The target is an (S)-ureidoglycine aminohydrolase cupin domain-containing protein from Aliiroseovarius.

Target sequence: MIPHVVDLSKTSDAKTSRRLADIPNCVVEGDPHQDIWVHSTSPDGKLTVGVWTSTPGKWHAFAGKEEYCYIVSGRCALIHEDGTRQEFTAGGSFFIPDGFKGFWEVIETTTKHFVIRDTKP

Starting nanobody, numbered sequentially: QVQLQESGGGLVQPGGSLRLSCAASGSISSIEFMGWYRQAPGKQRELVAAIFDDGSTYYADSVKGRFTISRDNAKNTVYLQMNSLKPEDTAVYYCTAENSVTGKQYWGQGTQVTVSS

Structure prediction before any mutation:
Amino acid sequence: MIPHVVDLSKTSDAKTSRRLADIPNCVVEGDPHQDIWVHSTSPDGKLTVGVWTSTPGKWHAFAGKEEYCYIVSGRCALIHEDGTRQEFTAGGSFFIPDGFKGFWEVIETTTKHFVIRDTKP
Amino acid sequence: QVQLQESGGGLVQPGGSLRLSCAASGSISSIEFMGWYRQAPGKQRELVAAIFDDGSTYYADSVKGRFTISRDNAKNTVYLQMNSLKPEDTAVYYCTAENSVTGKQYWGQGTQVTVSS
Repeated sequence: MIPHVVDLSKTSDAKTSRRLADIPNCVVEGDPHQDIWVHSTSPDGKLTVGVWTSTPGKWHAFAGKEEYCYIVSGRCALIHEDGTRQEFTAGGSFFIPDGFKGFWEVIETTTKHFVIRDTKP
Repeated sequence: QVQLQESGGGLVQPGGSLRLSCAASGSISSIEFMGWYRQAPGKQRELVAAIFDDGSTYYADSVKGRFTISRDNAKNTVYLQMNSLKPEDTAVYYCTAENSVTGKQYWGQGTQVTVSS
């Protein structure tokens, strides 16, 4: 079957919600709640494209992946384990390489478009 | 979709041991952690132990030193070794897994562990 172009500006039916406090040892500050819309997943499940929203909070960044982010709205930061802080707002884009250790922080409710590649063997 | 199949529950005397197994199948490549919850009658569901993709682990205070979680990546199977079992460990034990990308959480059917004389 020939795939169609996926439009991230439109709503996906594949929505999941989560409260990060439900993940042990994850949240450092606040009570972030997230909505995730999956727009595309590769056949092997290793590439996911979608839209994500998080309310404010700070948590340990998840491992085993690399991620391109484009910030649609809000204000967030990526904080390296050495304390280096990089902030992003609407129009900002960044890449989180595999092996990054640190924190996500959402300062104002943030919406991003993402592409995530699972790097686990 | 991810399917989780538990096994290893049963009846055991106080001080005894059981080993629970949870085999995962399906679209497992993005699972952040796998773990075990338990629920005794009239009690809230409690996270007992978890193992994360980076190998780190979590244990509830009530089971530290008695329970050990481990993973066999070749079989996509997580084990919970339960030693020095007490009557208060009696519960239905549920395997769980969470997709790190989507946040979707998967649950097994549960396996009964009963600790009594």

All structures and binding effects here were computed, and only experiments could confirm them.

## Round 1: E32G + G103Q

Binder E32 in CDR1 rested against target F62, while G103 in CDR3 grazed target T16, R18 and I36. Owing to E32G + G103Q, the predicted complex weakened greatly, and the starting design remained the reference. No reliable pose emerged. Lost packing at 32 or crowding at 103 could have been responsible.

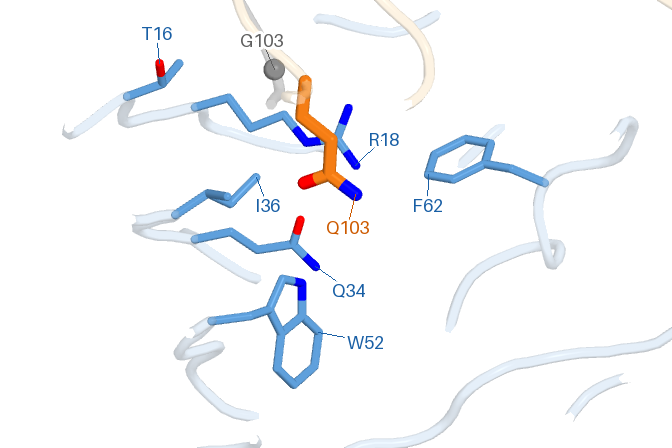
G103Q near target T16, R18 and I36, with the old side chain gray, the new one orange and target residues blue. In every panel, a dashed line is a polar contact in that particular model; the text goes by what most predictions agree on, which may be fewer bonds.

## Round 2: S100D

Binder S100 in CDR3 made a backbone hydrogen bond to target R18. Given S100D, the model expected essentially unaltered binding, and the reference stood. Aspartate kept that bond, but its charge found no salt-bridge partner.

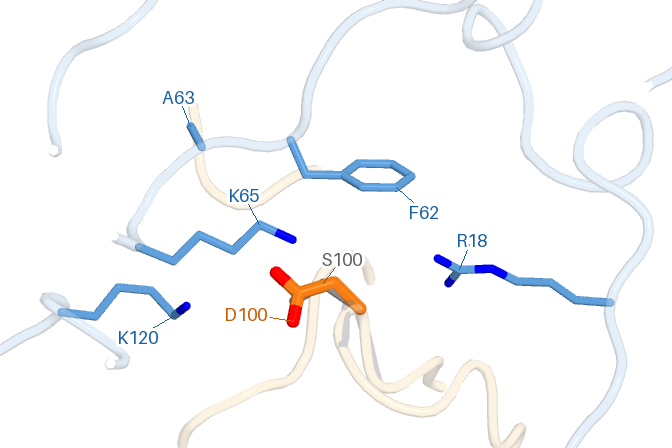
S100D beside target R18, F62 and K65.

## Round 3: Y58V + N99A

Binder Y58 in CDR2 lay against target P24, and N99 in CDR3 brushed target R18. Variant Y58V + N99A behaved in the model as a compromised binder and was dropped. Its placement was uncertain. Aromatic rings stack well on proline, so losing tyrosine was a plausible cause, though N99A may have contributed.

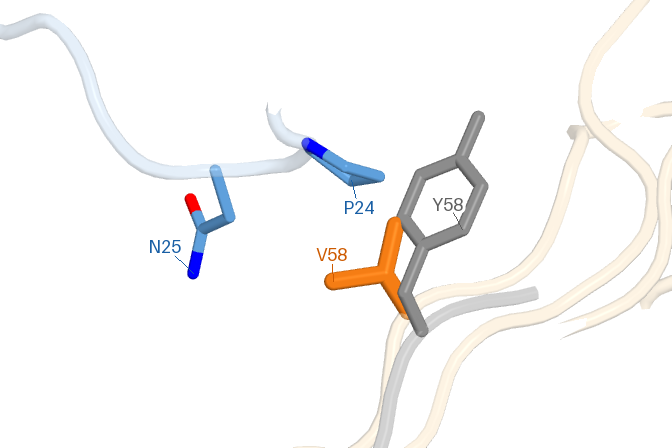
Y58V near target P24 and N25.

## Round 4: S100A

This mutation removed the hydroxyl from binder S100, whose backbone bonded to target R18. The complex bearing S100A was predicted to be no different in strength, so serine stayed. Alanine kept the bond and touched target F62, while binder S29 lost its backbone bond to target K120. The hydroxyl appeared dispensable.

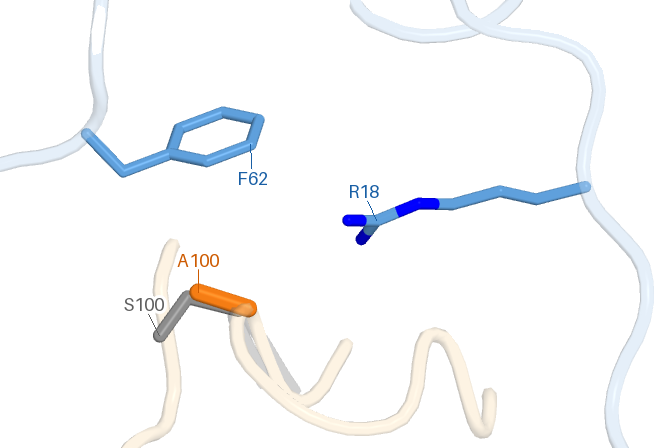
S100A with target R18 and F62.

## Round 5: S29G

Binder S29 in CDR1 hydrogen-bonded to target G45 and K120 and leaned on K46. S29G left the predicted hold on the target about as it was, and was not kept. Glycine only skimmed target G45 and D118, suggesting that serine's contacts had contributed little.

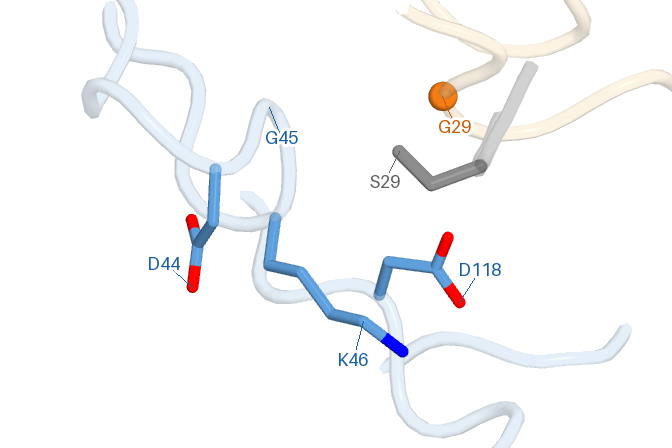
S29G near target G45, K46 and D118.

## Round 6: T102I

Binder T102 in CDR3 sat against target V38. T102I yielded a predicted binder equivalent to the reference, which was retained. Isoleucine still met V38 and added a backbone bond to target T16, but binder V101 lost contact with target F114. Gain and loss may have cancelled.

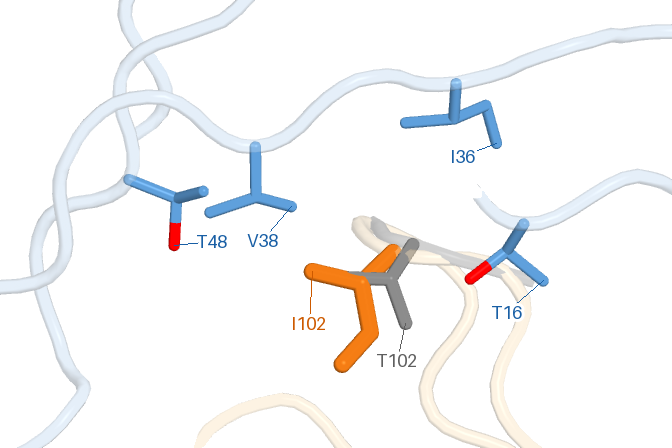
T102I among target T16, I36 and V38.

## Round 7: Y58N

Binder Y58, which covered target P24, was now changed alone. Owing to Y58N, the modelled complex weakened, and tyrosine stayed. The binder could not be placed with confidence. As with valine in round 3, a smaller side chain probably could not replace the ring's broad contact with proline.

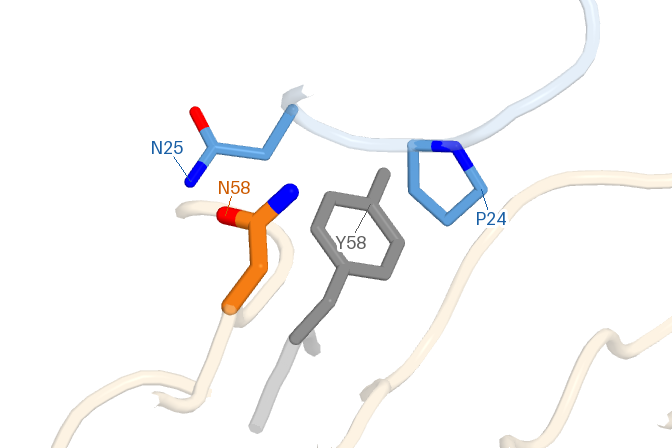
Y58N near target P24 and N25.

## Round 8: E32L

Binder E32 held a charged side chain against the ring of target F62. Given E32L, the model expected greatly improved binding, and this variant became the reference. Leucine contacted both target I23 and F62, probably filling a nonpolar patch without the cost of stripping water from a carboxylate. Binder S29 traded its earlier contacts for a hydrogen bond to the backbone of target D44.

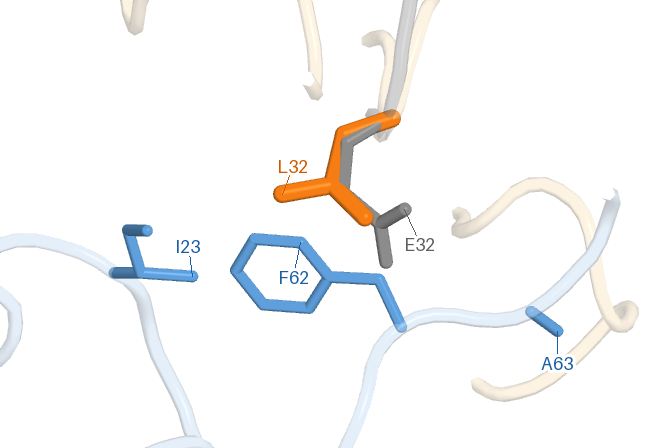
E32L with target I23, F62 and A63.

## Round 9: S30N + F33Y

In CDR1, binder S30 made a backbone bond to target D118, and F33 now only grazed target I23. Variant S30N + F33Y behaved as an improved binder in the prediction and became the reference, joining E32L. N30 kept the D118 bond and added one to the backbone of target G45. Y33 settled against target P24, and binder T102 against target T16. Either mutation, or both, could have supplied the gain.

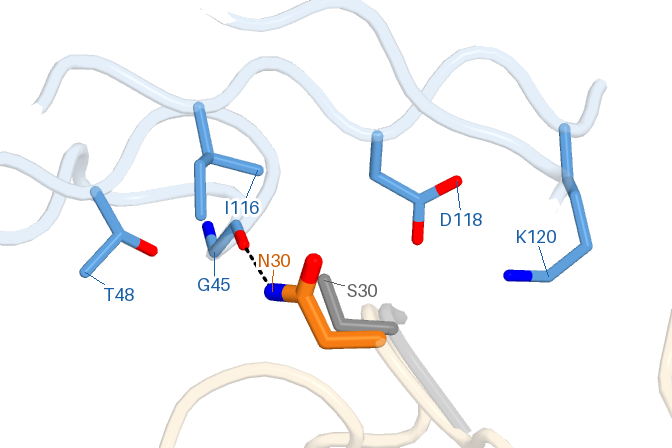
S30N near target G45, D118 and K120.

## Round 10: N99R + T102V

Binder N99 made a backbone bond to target R18, while T102 touched target T16 and bonded to it through the backbone. The complex bearing N99R + T102V was predicted to be looser, and both mutations were discarded. R99 kept its bond, and V102 still touched T16 but bonded to R18 instead. Binder E98 lost its salt bridge to R18. The added positive charge may have disturbed that arginine, although neither mutation was tested alone.

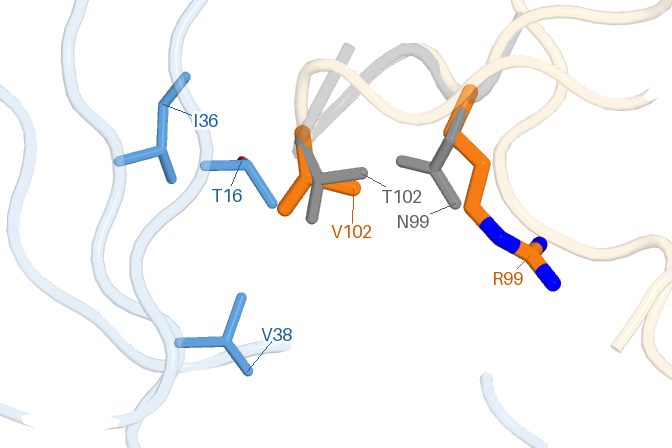
T102V, from N99R + T102V, near target T16, I36 and V38.

## Round 11: S100E

Binder S100 still offered its backbone bond to target R18. S100E left the modelled hold as it was, and the reference stood. Glutamate kept the bond, reached target F62 and formed a salt bridge with target K65. Such ion pairs often gain little when water competes for both charges.

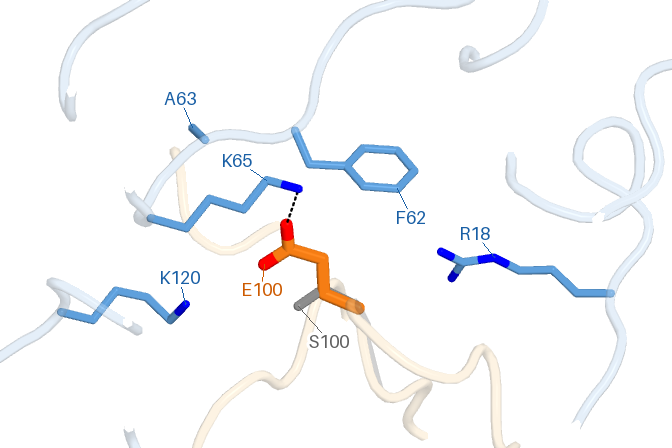
S100E with target R18, F62 and K65.

## Round 12: L32Y

Binder L32 nestled against target I23 and F62. L32Y yielded a far looser predicted binder and was rejected. Tyrosine touched both residues, but binder F52 lost contact with target I23, and binder T102 no longer lay against target T16. The larger, rigid ring may have displaced neighbouring loops.

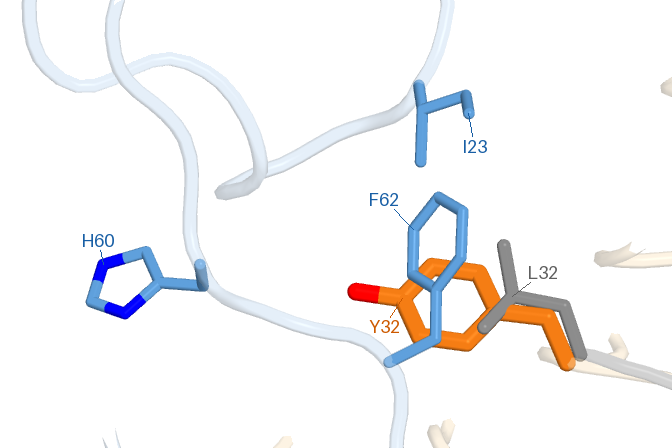
L32Y beside target I23, H60 and F62.

## Round 13: Y33D

Binder Y33 lay against target P24. Owing to Y33D, the predicted complex weakened sharply, so tyrosine stayed. Aspartate found no lasting contact, and binder F52 and N99 lost their links to target I23 and R18, respectively. A short, charged side chain was probably a poor cover for this nonpolar surface.

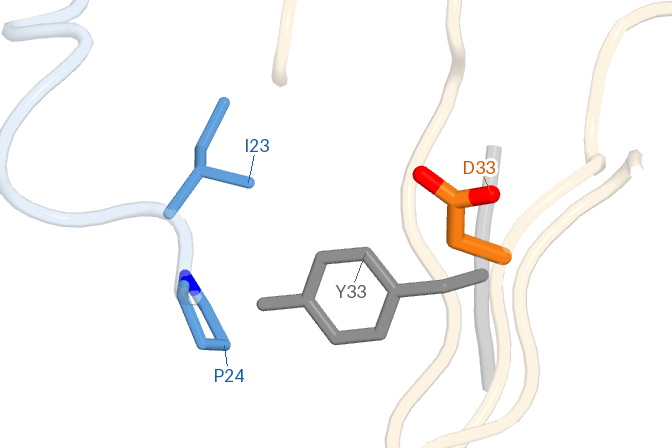
Y33D near target I23 and P24.

## Round 14: E98Y

Binder E98 in CDR3 formed a salt bridge with target R18 and touched target I23. Given E98Y, the model expected roughly unaltered binding, and the reference was kept. Tyrosine hydrogen-bonded to R18 and still met I23, so a negative charge seemed unnecessary. Binder L32 and F52 both lost contact with I23, perhaps crowded by the ring.

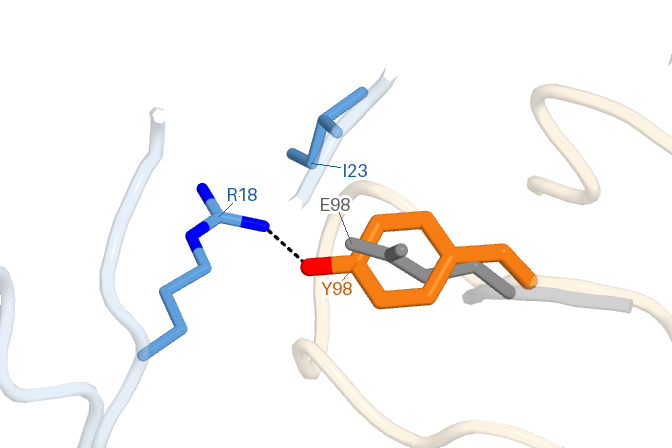
E98Y with target R18 and I23.

## Round 15: S29F

Binder S29 bonded to the backbone of target D44 and touched G45 and D118. Variant S29F behaved in the model as the reference's equal and was not adopted. Phenylalanine gave up the bond and lay across target G45, K46 and D118, a polar surface that likely offered a ring little reward.

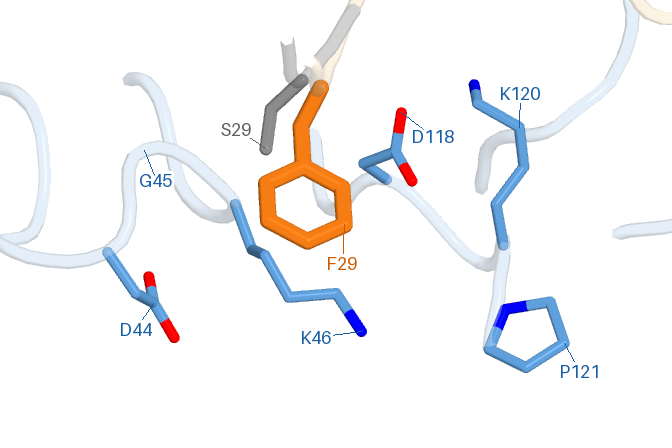
S29F near target D44, G45, K46 and D118.

## Round 16: L32D

Binder L32 spanned target I23 and F62. The complex bearing L32D was predicted to be much looser, and leucine stayed. Aspartate scarcely reached F62, while binder F52 lost contact with target I23 and binder N99 lost its bond to target R18. Like the original glutamate, it probably put charge where a nonpolar group fitted better.

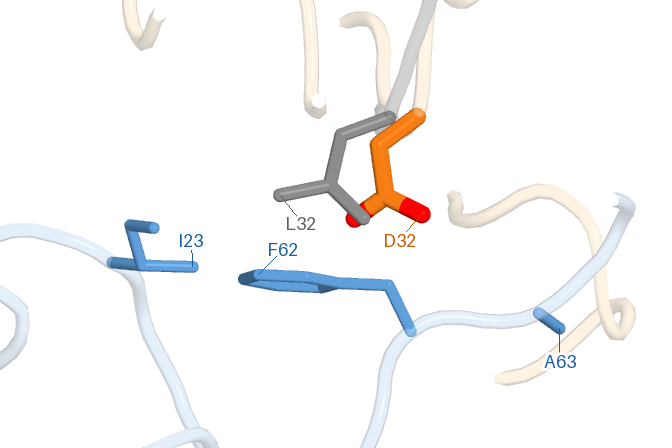
L32D near target I23, F62 and A63.

## Round 17: E98H

Binder E98 still paired with target R18 and touched target I23. E98H left the predicted hold tighter, and the variant became the reference. Histidine hydrogen-bonded to R18 and kept the I23 contact. Binder Y33 gained contact with I23 and binder S100 with target F62, although the N99 bond to R18 and the T102 contacts with target T16 disappeared. Unlike tyrosine, the smaller ring left binder L32 against I23, which may explain its advantage.

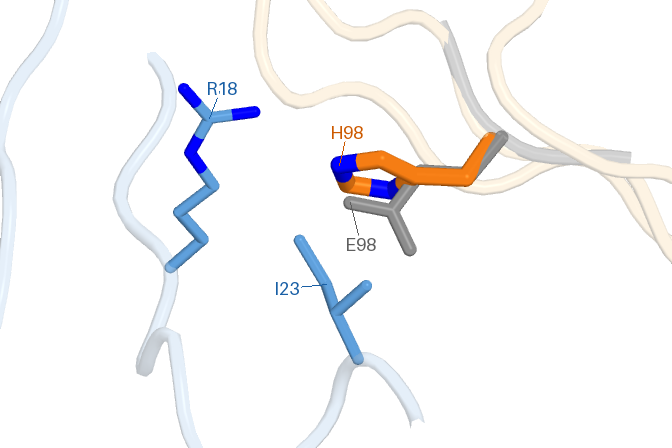
E98H with target R18 and I23.

## The design and its target

The best design carried S30N + E32L + F33Y + E98H. It had a confidently modelled interface and was predicted to bind far better than the start.

Final sequence: QVQLQESGGGLVQPGGSLRLSCAASGSISNILYMGWYRQAPGKQRELVAAIFDDGSTYYADSVKGRFTISRDNAKNTVYLQMNSLKPEDTAVYYCTAHNSVTGKQYWGQGTQVTVSS

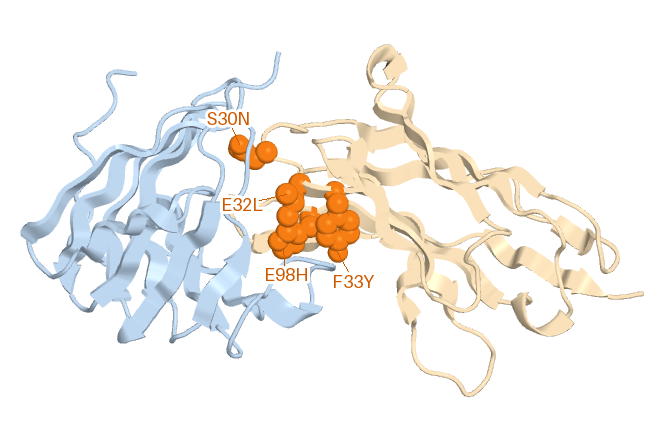
The whole final complex, with the target pale blue, the binder pale orange and side chains that differ from the start as orange spheres.

The predictions favored close nonpolar coverage of target I23, P24 and F62. Binder position 32 did best with leucine, whereas acidic residues and bulky tyrosine fared far worse. Aromatic rings were favored at binder 33 and 58, which surrounded P24 together with binder L47 and F52. Aspartate at 33 and asparagine at 58 were substitutions to avoid.

At binder 98, the model preferred compact histidine, able to hydrogen-bond to target R18 while touching I23, over a salt bridge. Binder N30 bonded to target G45 and D118, though its benefit was never separated from that of Y33. Binder V101 against target T48 and I116, and binder D53 paired with target K120, were present at both start and finish but went untested.

Binder positions 29 and 100 tolerated varied side chains without predicted gain, as did isoleucine at 102. Added bulk or an extra ion pair there counted for less than a well-sized side chain on the target's nonpolar patch.